# Designing a minibinder for a plasmid stabilization protein

The target is a plasmid stabilization protein from Campylobacterota.

Target sequence: MRIEKNPSFNDRLFSILKYIAINNPANAKNFKKELDKKITALLNMPFKYRQSIYHDDINVRDLVFKGYTITYIIDNDIIVIIDIFKWENR

Starting binder sequence: MSEEEVEREMQEVLREIREELEAEIERLRAGRSEGPGRKLREAREAFAERVASASRRSGISEAEIREKPLQEYSNILQKFIRAVRELLQ

All structures and outcomes here are computed predictions, not laboratory measurements.

## Step 1: Arg44 to Tyr, Ala48 to Gln, Asn75 to His

On binder helix 2, Arg44 forms salt bridges with target Asp57 and Asp75, while Ala48 grazes target Asn76. On helix 3, Asn75 hydrogen-bonds to target Asn6. What happens when all three change?

Result: The modelled interface deteriorates sharply, with no reliable placement of the binder. Losing the salt bridges may contribute, but the mutations cannot be judged separately. All are discarded.

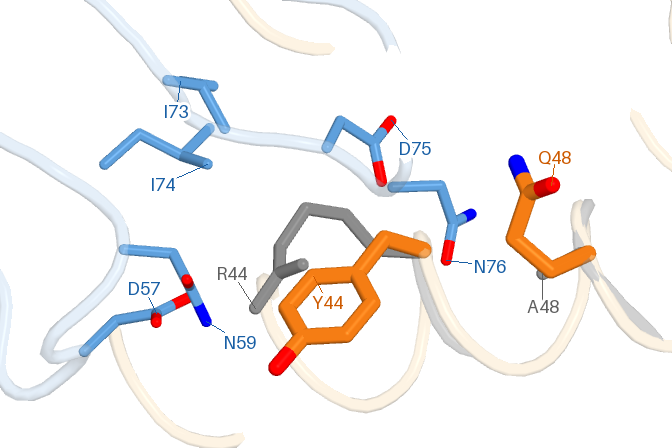
Arg44 to Tyr and Ala48 to Gln, overlaid on the earlier pose, with old side chains gray, new ones orange and target residues, including Asp57 and Asp75, blue. These views use one predicted model apiece and draw its polar contacts as dashes; the text follows the consensus of the predictions, so the two can differ.

## Step 2: Gly37 to Asn, Arg82 to Tyr, Leu88 to Phe

Binder Gly37, on helix 2, brushes target Asp56 and Asp57. On helix 3, Arg82 bonds to target Ser8 and Asp83, and Leu88 rests against target Tyr54. Do an amide and two rings suit these sites?

Result: The combination is predicted to be highly deleterious and is dropped. The binder's position becomes uncertain, so contacts cannot identify the cause.

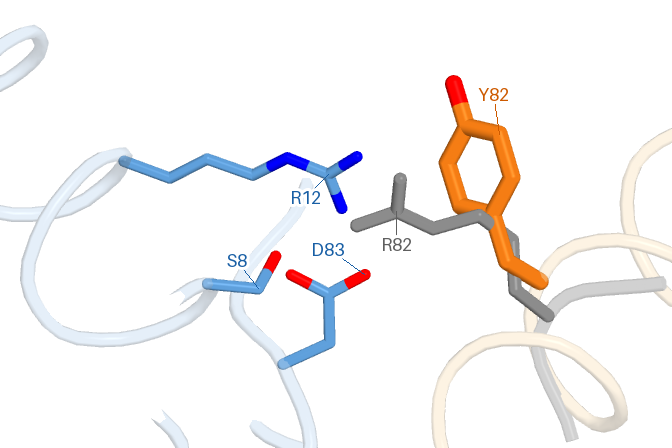
Arg82 to Tyr beside target Ser8, Arg12 and Asp83.

## Step 3: Arg44 to Phe, Gln78 to Leu, Ile81 to Met

Binder Arg44 pairs with target aspartates. On helix 3, Gln78 hydrogen-bonds to target Ser8, and Ile81 nestles among target His55, Ile73 and Ile82. How do nonpolar replacements fare?

Result: Computed binding goes down steeply, leaving no trustworthy pose, and the starting design stays. Lost charge pairing or altered packing could be responsible.

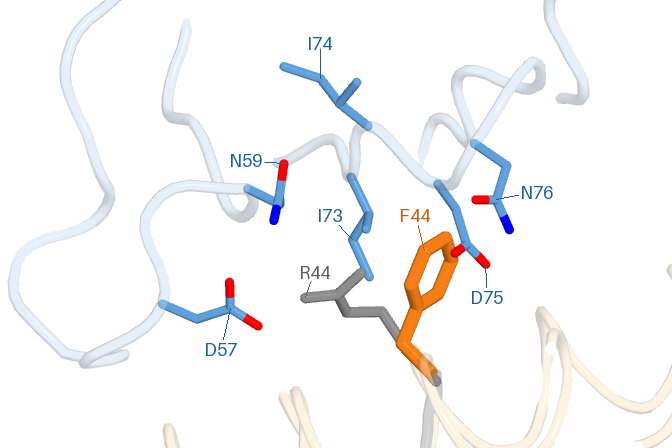
Arg44 to Phe, overlaid on the earlier pose near target Asp57 and Asp75.

## Step 4: Gly37 to Asp

Binder Gly37 has no side chain and only skims target Asp56 and Asp57. What does adding a carboxylate do?

Result: The mutation is predicted to impair binding and is rejected. Asp37 hydrogen-bonds to target His55 and the Asp56 backbone, but binder Arg41 loses its bond to that backbone. Added bulk or negative charge beside this acidic loop may outweigh the new bonds.

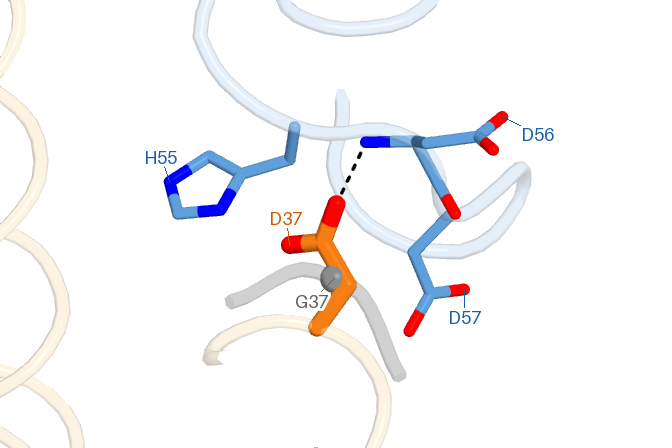
Gly37 to Asp beside target His55, Asp56 and Asp57.

## Step 5: Leu70 to Arg

Leu70, on binder helix 3, lies against the target's strand residues Glu4 and Ile78. Does a positive charge belong here?

Result: The modelled interaction gets weaker, so leucine stays. Arg70 forms a salt bridge with target Glu4, but sits near target Arg2 and gives up the Ile78 contact. Repulsion and lost packing probably cost more than the bridge provides.

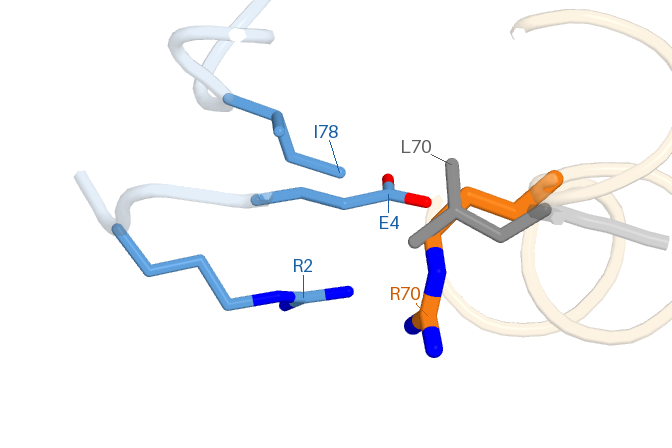
Leu70 to Arg among target Arg2, Glu4 and Ile78.

## Step 6: Leu88 to Gln

Near the end of helix 3, binder Leu88 leans on target Tyr54. What follows if it becomes polar?

Result: The change is predicted to be neutral and is not kept. Gln88 hardly reaches the tyrosine, suggesting that the leucine's packing contributes little.

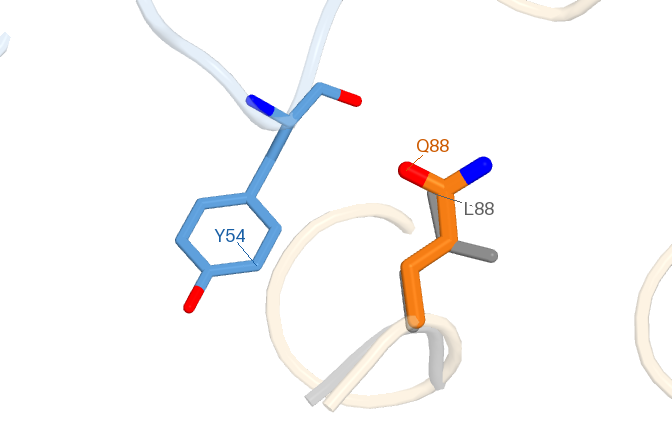
Leu88 to Gln next to target Tyr54.

## Step 7: Gln78 to Met

Binder Gln78 touches target Asn6, Ser8 and Ile82, hydrogen-bonding to the serine. How does a nonpolar side chain of similar length compare?

Result: Computed binding is essentially unchanged, and glutamine remains. Met78 keeps the same neighbours without the hydrogen bond, which therefore seems dispensable.

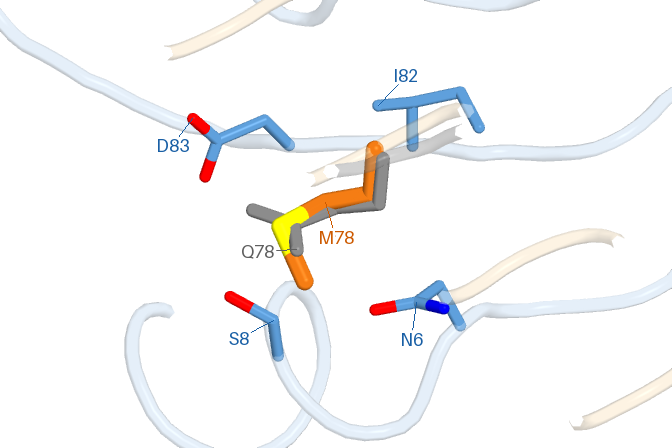
Gln78 to Met with target Asn6, Ser8 and Ile82.

## Step 8: Leu70 to Phe

Binder Leu70 contacts target Glu4 and Ile78. What does a larger, aromatic side chain do here?

Result: The modelled interface improves, making this the best design so far. Phe70 keeps both contacts and also reaches target Val80, so broader nonpolar packing is the likely reason. Elsewhere, the backbone of binder Ile81 gains a hydrogen bond to target His55, while binder Glu67 loses its salt bridge to target Arg2.

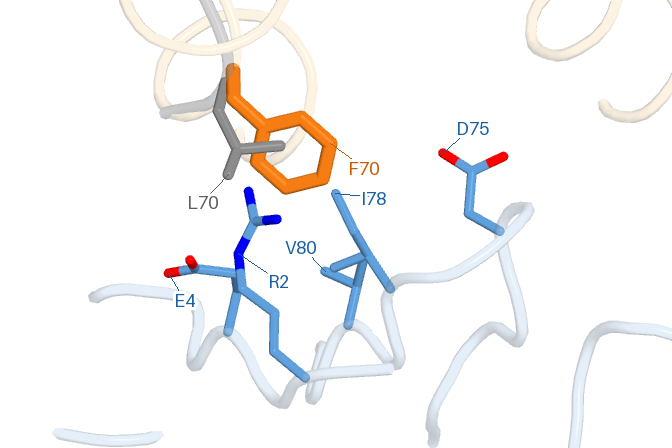
Leu70 to Phe against target Glu4, Ile78 and Val80.

## Step 9: Ser33 to Pro

Ser33 sits in a binder loop with no lasting target contact. With Phe70 in place, does a proline here matter?

Result: Computed binding goes down, and serine is retained. Pro33 makes no steady contact either, yet the bond from binder Ile81 to target His55 disappears. Proline may constrain the loop and shift the helices, though direct contacts offer no explanation.

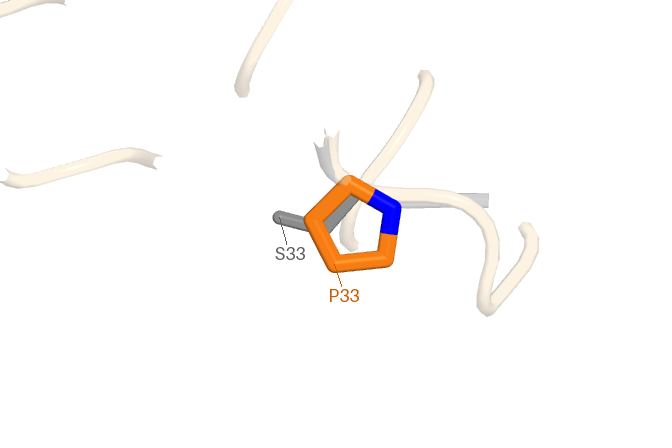
Ser33 to Pro, with no target residue close enough to draw.

## Step 10: Ile81 to Asp

Binder Ile81 fits against target His55, Ile73 and Ile82. How does this site respond to a short, charged side chain?

Result: The mutation is predicted to impair binding severely, and is discarded. No dependable pose emerges. A carboxylate probably pays heavily for shedding water beside the target's isoleucines.

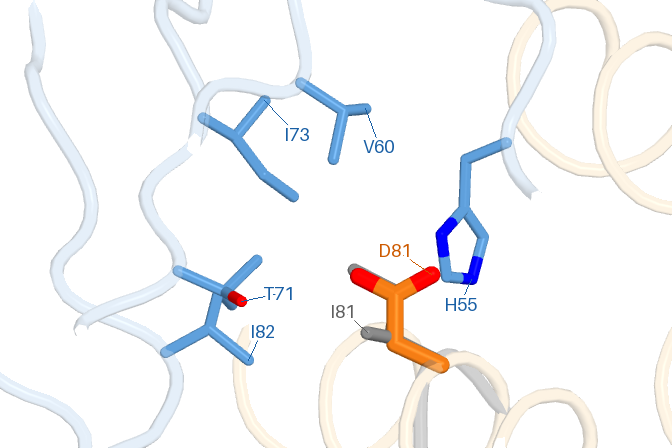
Ile81 to Asp, overlaid on the earlier pose near target His55, Ile73 and Ile82.

## Step 11: Asn75 to His, Ile81 to Thr, Arg82 to Leu

Binder Asn75 bonds to target Asn6, and Ile81 covers the target's isoleucine patch. Binder Arg82 bonds to target Ser8 and Asp83 but lies near the like-charged Arg12. What is the net effect of replacing them?

Result: The modelled interaction gets much weaker, and none is kept. His75 scarcely meets target Asn6, Thr81 touches only target His55, and Leu82 rests on target Asp83 without a salt bridge. Any of these losses could matter.

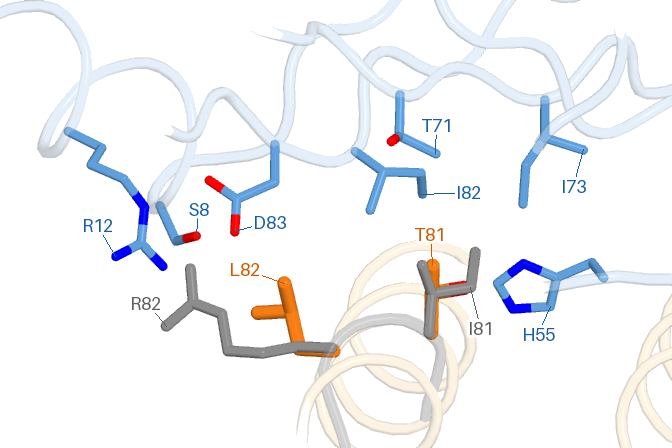
Ile81 to Thr and Arg82 to Leu near target His55, Ile73, Ile82 and Asp83.

## Step 12: Ile81 to Gln

Binder Ile81 still meets target His55, Ile73 and Ile82. What about a polar but uncharged replacement?

Result: Computed binding goes down drastically, with no settled pose, so isoleucine stays. Alongside the aspartate variant, this suggests that the patch needs well-fitted nonpolar contact, and that avoiding charge is not enough.

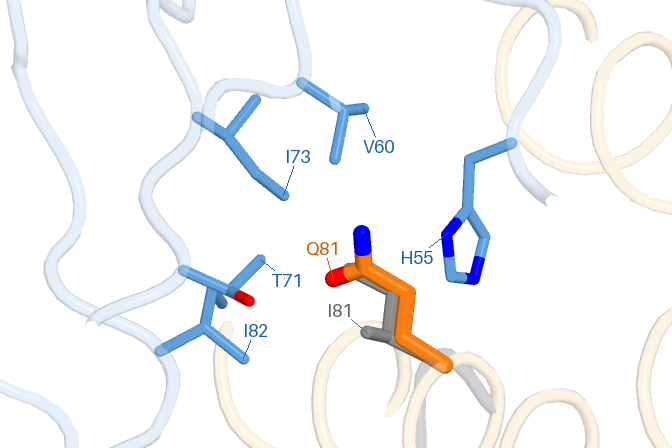
Ile81 to Gln, overlaid on the earlier pose near target His55, Ile73 and Ile82.

## Step 13: Pro36 to Val, Gln78 to Leu, Leu88 to Lys

Pro36, on binder helix 2, has no regular target partner. Binder Gln78 touches target Asn6, Ser8 and Ile82, and binder Leu88 touches target Tyr54. How do these mutations work together?

Result: They are predicted to improve binding greatly, and all join Phe70 in the best design so far. Val36 reaches target His55, Leu78 lies against target Ile82 and Asp83, and Lys88 adds a hydrogen bond to the backbone of target Tyr54. Binder Arg66 gains salt bridges to target Glu4 and Asp75, while binder Arg41 releases the acidic loop. The binder may be settling into a better fit, but no single mutation can take the credit.

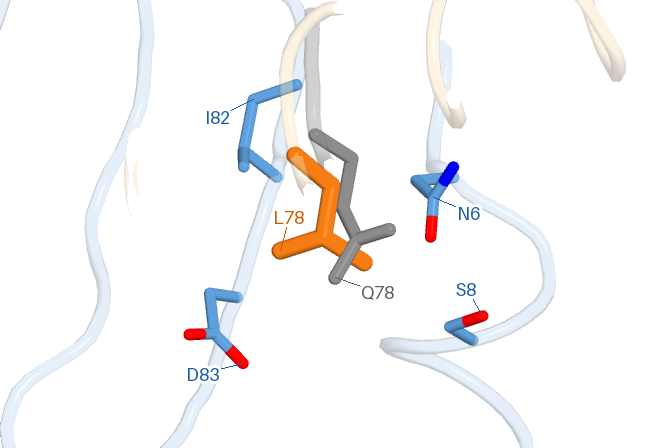
Gln78 to Leu with target Asn6, Ser8, Ile82 and Asp83.

## Step 14: Gly37 to Ser, Arg44 to Val, Gln89 to Phe

Binder Gly37 now shares a backbone-to-backbone hydrogen bond with target His55. Binder Arg44 pairs with target Asp57, and the terminal Gln89 touches target Trp87. What comes of exchanging them?

Result: The modelled interface deteriorates badly, and the set is rejected. Ser37 bonds to target Asp56 instead, Val44 cannot form the salt bridge, and Phe89 moves to target Arg90. Binder Val36 also leaves target His55, suggesting a disturbed fit along that loop.

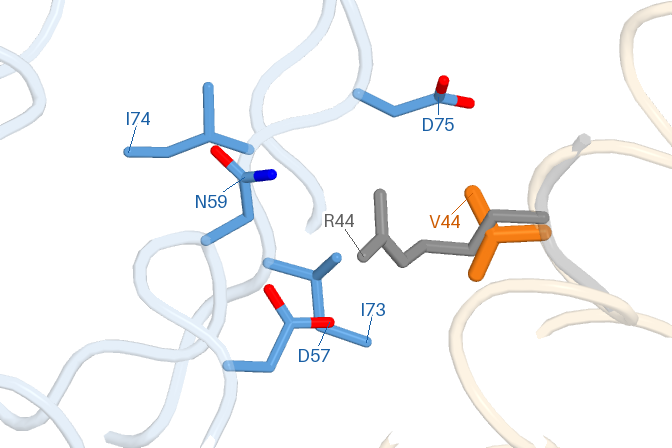
Arg44 to Val near target Asp57, Ile73 and Asp75.

## Step 15: Arg66 to Glu

Arg66, on binder helix 3, bridges target Glu4 and Asp75, though target Arg2 is also close. Which charge suits this mixed neighbourhood?

Result: The reversal is predicted to be strongly deleterious, so arginine stays. Glu66 pairs with target Arg2 but forfeits the acidic partners and the packing against target Ile78. The acids appear to dominate here.

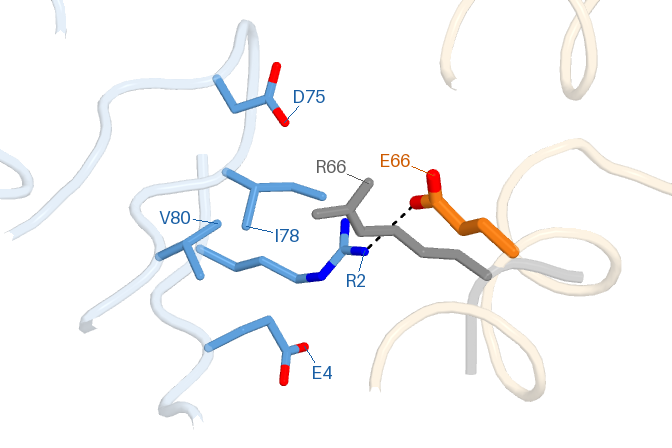
Arg66 to Glu among target Arg2, Glu4 and Asp75.

## Step 16: Glu7 to Ser

Glu7, on binder helix 1, makes no persistent target contact. Does removing its charge have an effect?

Result: The modelled interaction holds about steady, and the mutation is not adopted. Ser7 also stays off the interface, which probably explains why.

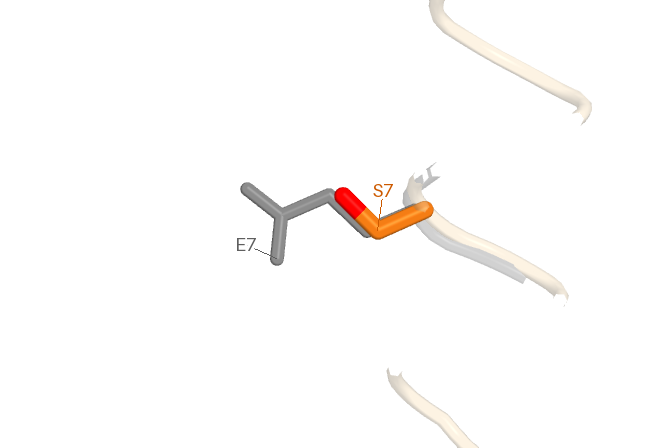
Glu7 to Ser, with no target residue near enough to show.

## Step 17: Leu78 to Tyr, Arg85 to Gly, Gln89 to Met

Binder Leu78 contacts target Ile82 and Asp83, and Gln89 meets target Trp87. Between them, binder Arg85 bonds to target Thr71 and Asp83 while lying against target Tyr54, Phe85 and Trp87. How does the interface take these replacements?

Result: Computed binding goes far down, the pose becomes unreliable, and all are dropped. Glycine removes a well-connected side chain and can loosen a helix, making it a plausible but unproven cause.

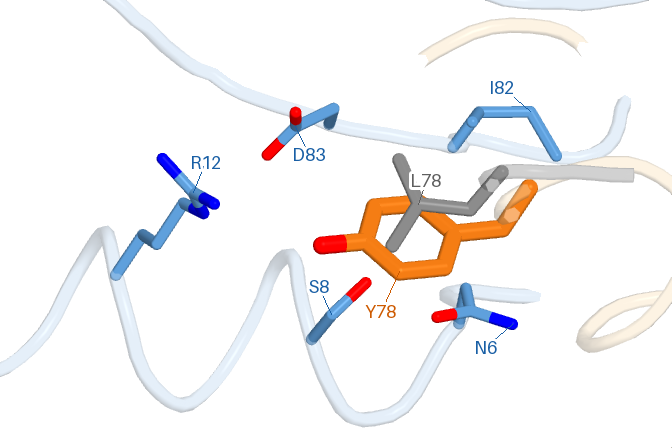
Leu78 to Tyr near target Ser8, Arg12, Ile82 and Asp83.

## Step 18: Gly37 to His

Binder Gly37 meets target His55 backbone to backbone. What happens when it carries a ring?

Result: The modelled interaction gets far weaker, and glycine remains. His37 rests on target Asp56, the backbone bond vanishes, and binder Val36 loses target His55. As with aspartate, a side chain here probably obstructs close approach to the loop.

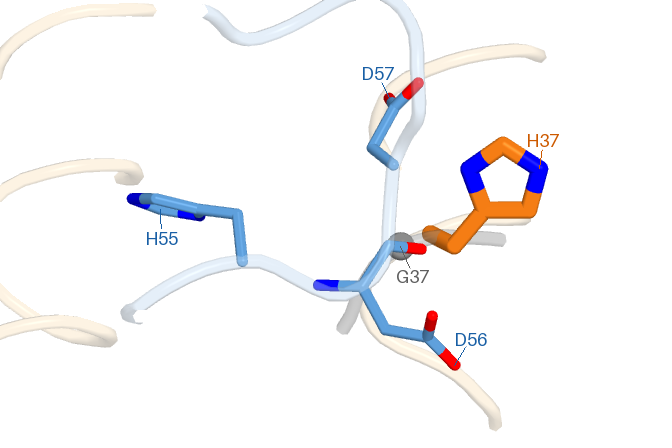
Gly37 to His beside target His55, Asp56 and Asp57.

## Step 19: Arg66 to His, Phe70 to Tyr, Ile81 to His

Binder Arg66 pairs with target Glu4 and Asp75, Phe70 covers target Glu4, Lys5 and Val80, and Ile81 occupies the target's isoleucine patch. How do polar rings compare?

Result: Together they are predicted to impair binding heavily, and are discarded. Without a credible pose the cause is uncertain, although earlier single mutations make binder positions 66 and 81 likely contributors.

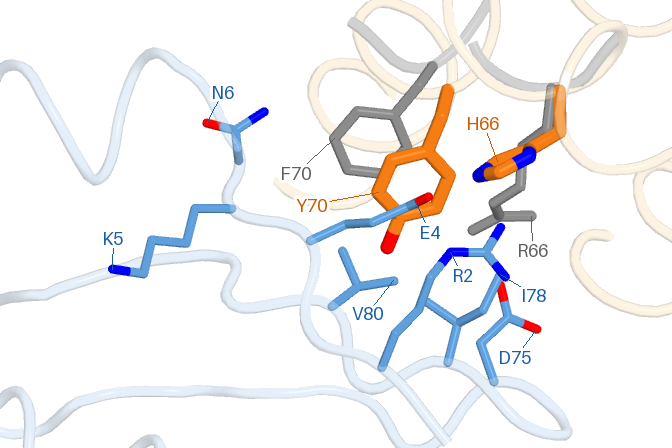
Phe70 to Tyr and Arg66 to His, overlaid on the earlier pose near target Glu4, Asp75 and Val80.

## The final design

The overall best comes from step 13 and carries Pro36 to Val, Leu70 to Phe, Gln78 to Leu and Leu88 to Lys. Its interface is confidently modelled, and its predicted binding is far better than the starting design's.

Final binder sequence: MSEEEVEREMQEVLREIREELEAEIERLRAGRSEGVGRKLREAREAFAERVASASRRSGISEAEIREKPFQEYSNILLKFIRAVRELKQ

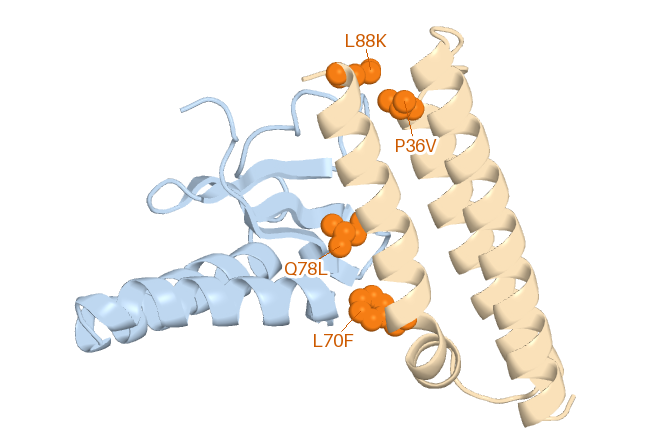
The final complex, with the target pale blue, the binder pale orange and the mutated side chains as orange spheres.

## What this target wants from a binder

The predictions favor a helix that lays nonpolar side chains across the target's strands. Binder Ile81 is central, meeting target His55, Ile73 and Ile82, with binder Leu77 and Leu78 alongside. At position 70, phenylalanine extends the packing to target Val80.

Around this core, they favor positive charges facing the target's acids. Arg66, opposite target Glu4 and Asp75, has the clearest support. Arg44 pairs with target Asp57, and Arg82 and Arg85 with target Asp83, but these were changed only in combinations.

At the target's Tyr54 to Asp57 loop, the predictions favor close backbone contact through binder Gly37. Binder Val36 and Lys88 also engage this loop, though their benefit is seen only together with Leu78.

The changes they disfavor are polar residues at binder position 81, a side chain at 37, negative charge at 66, arginine at 70 and proline at 33. As steps 4, 5 and 15 suggest, a new hydrogen bond or salt bridge must be weighed against the contacts it displaces.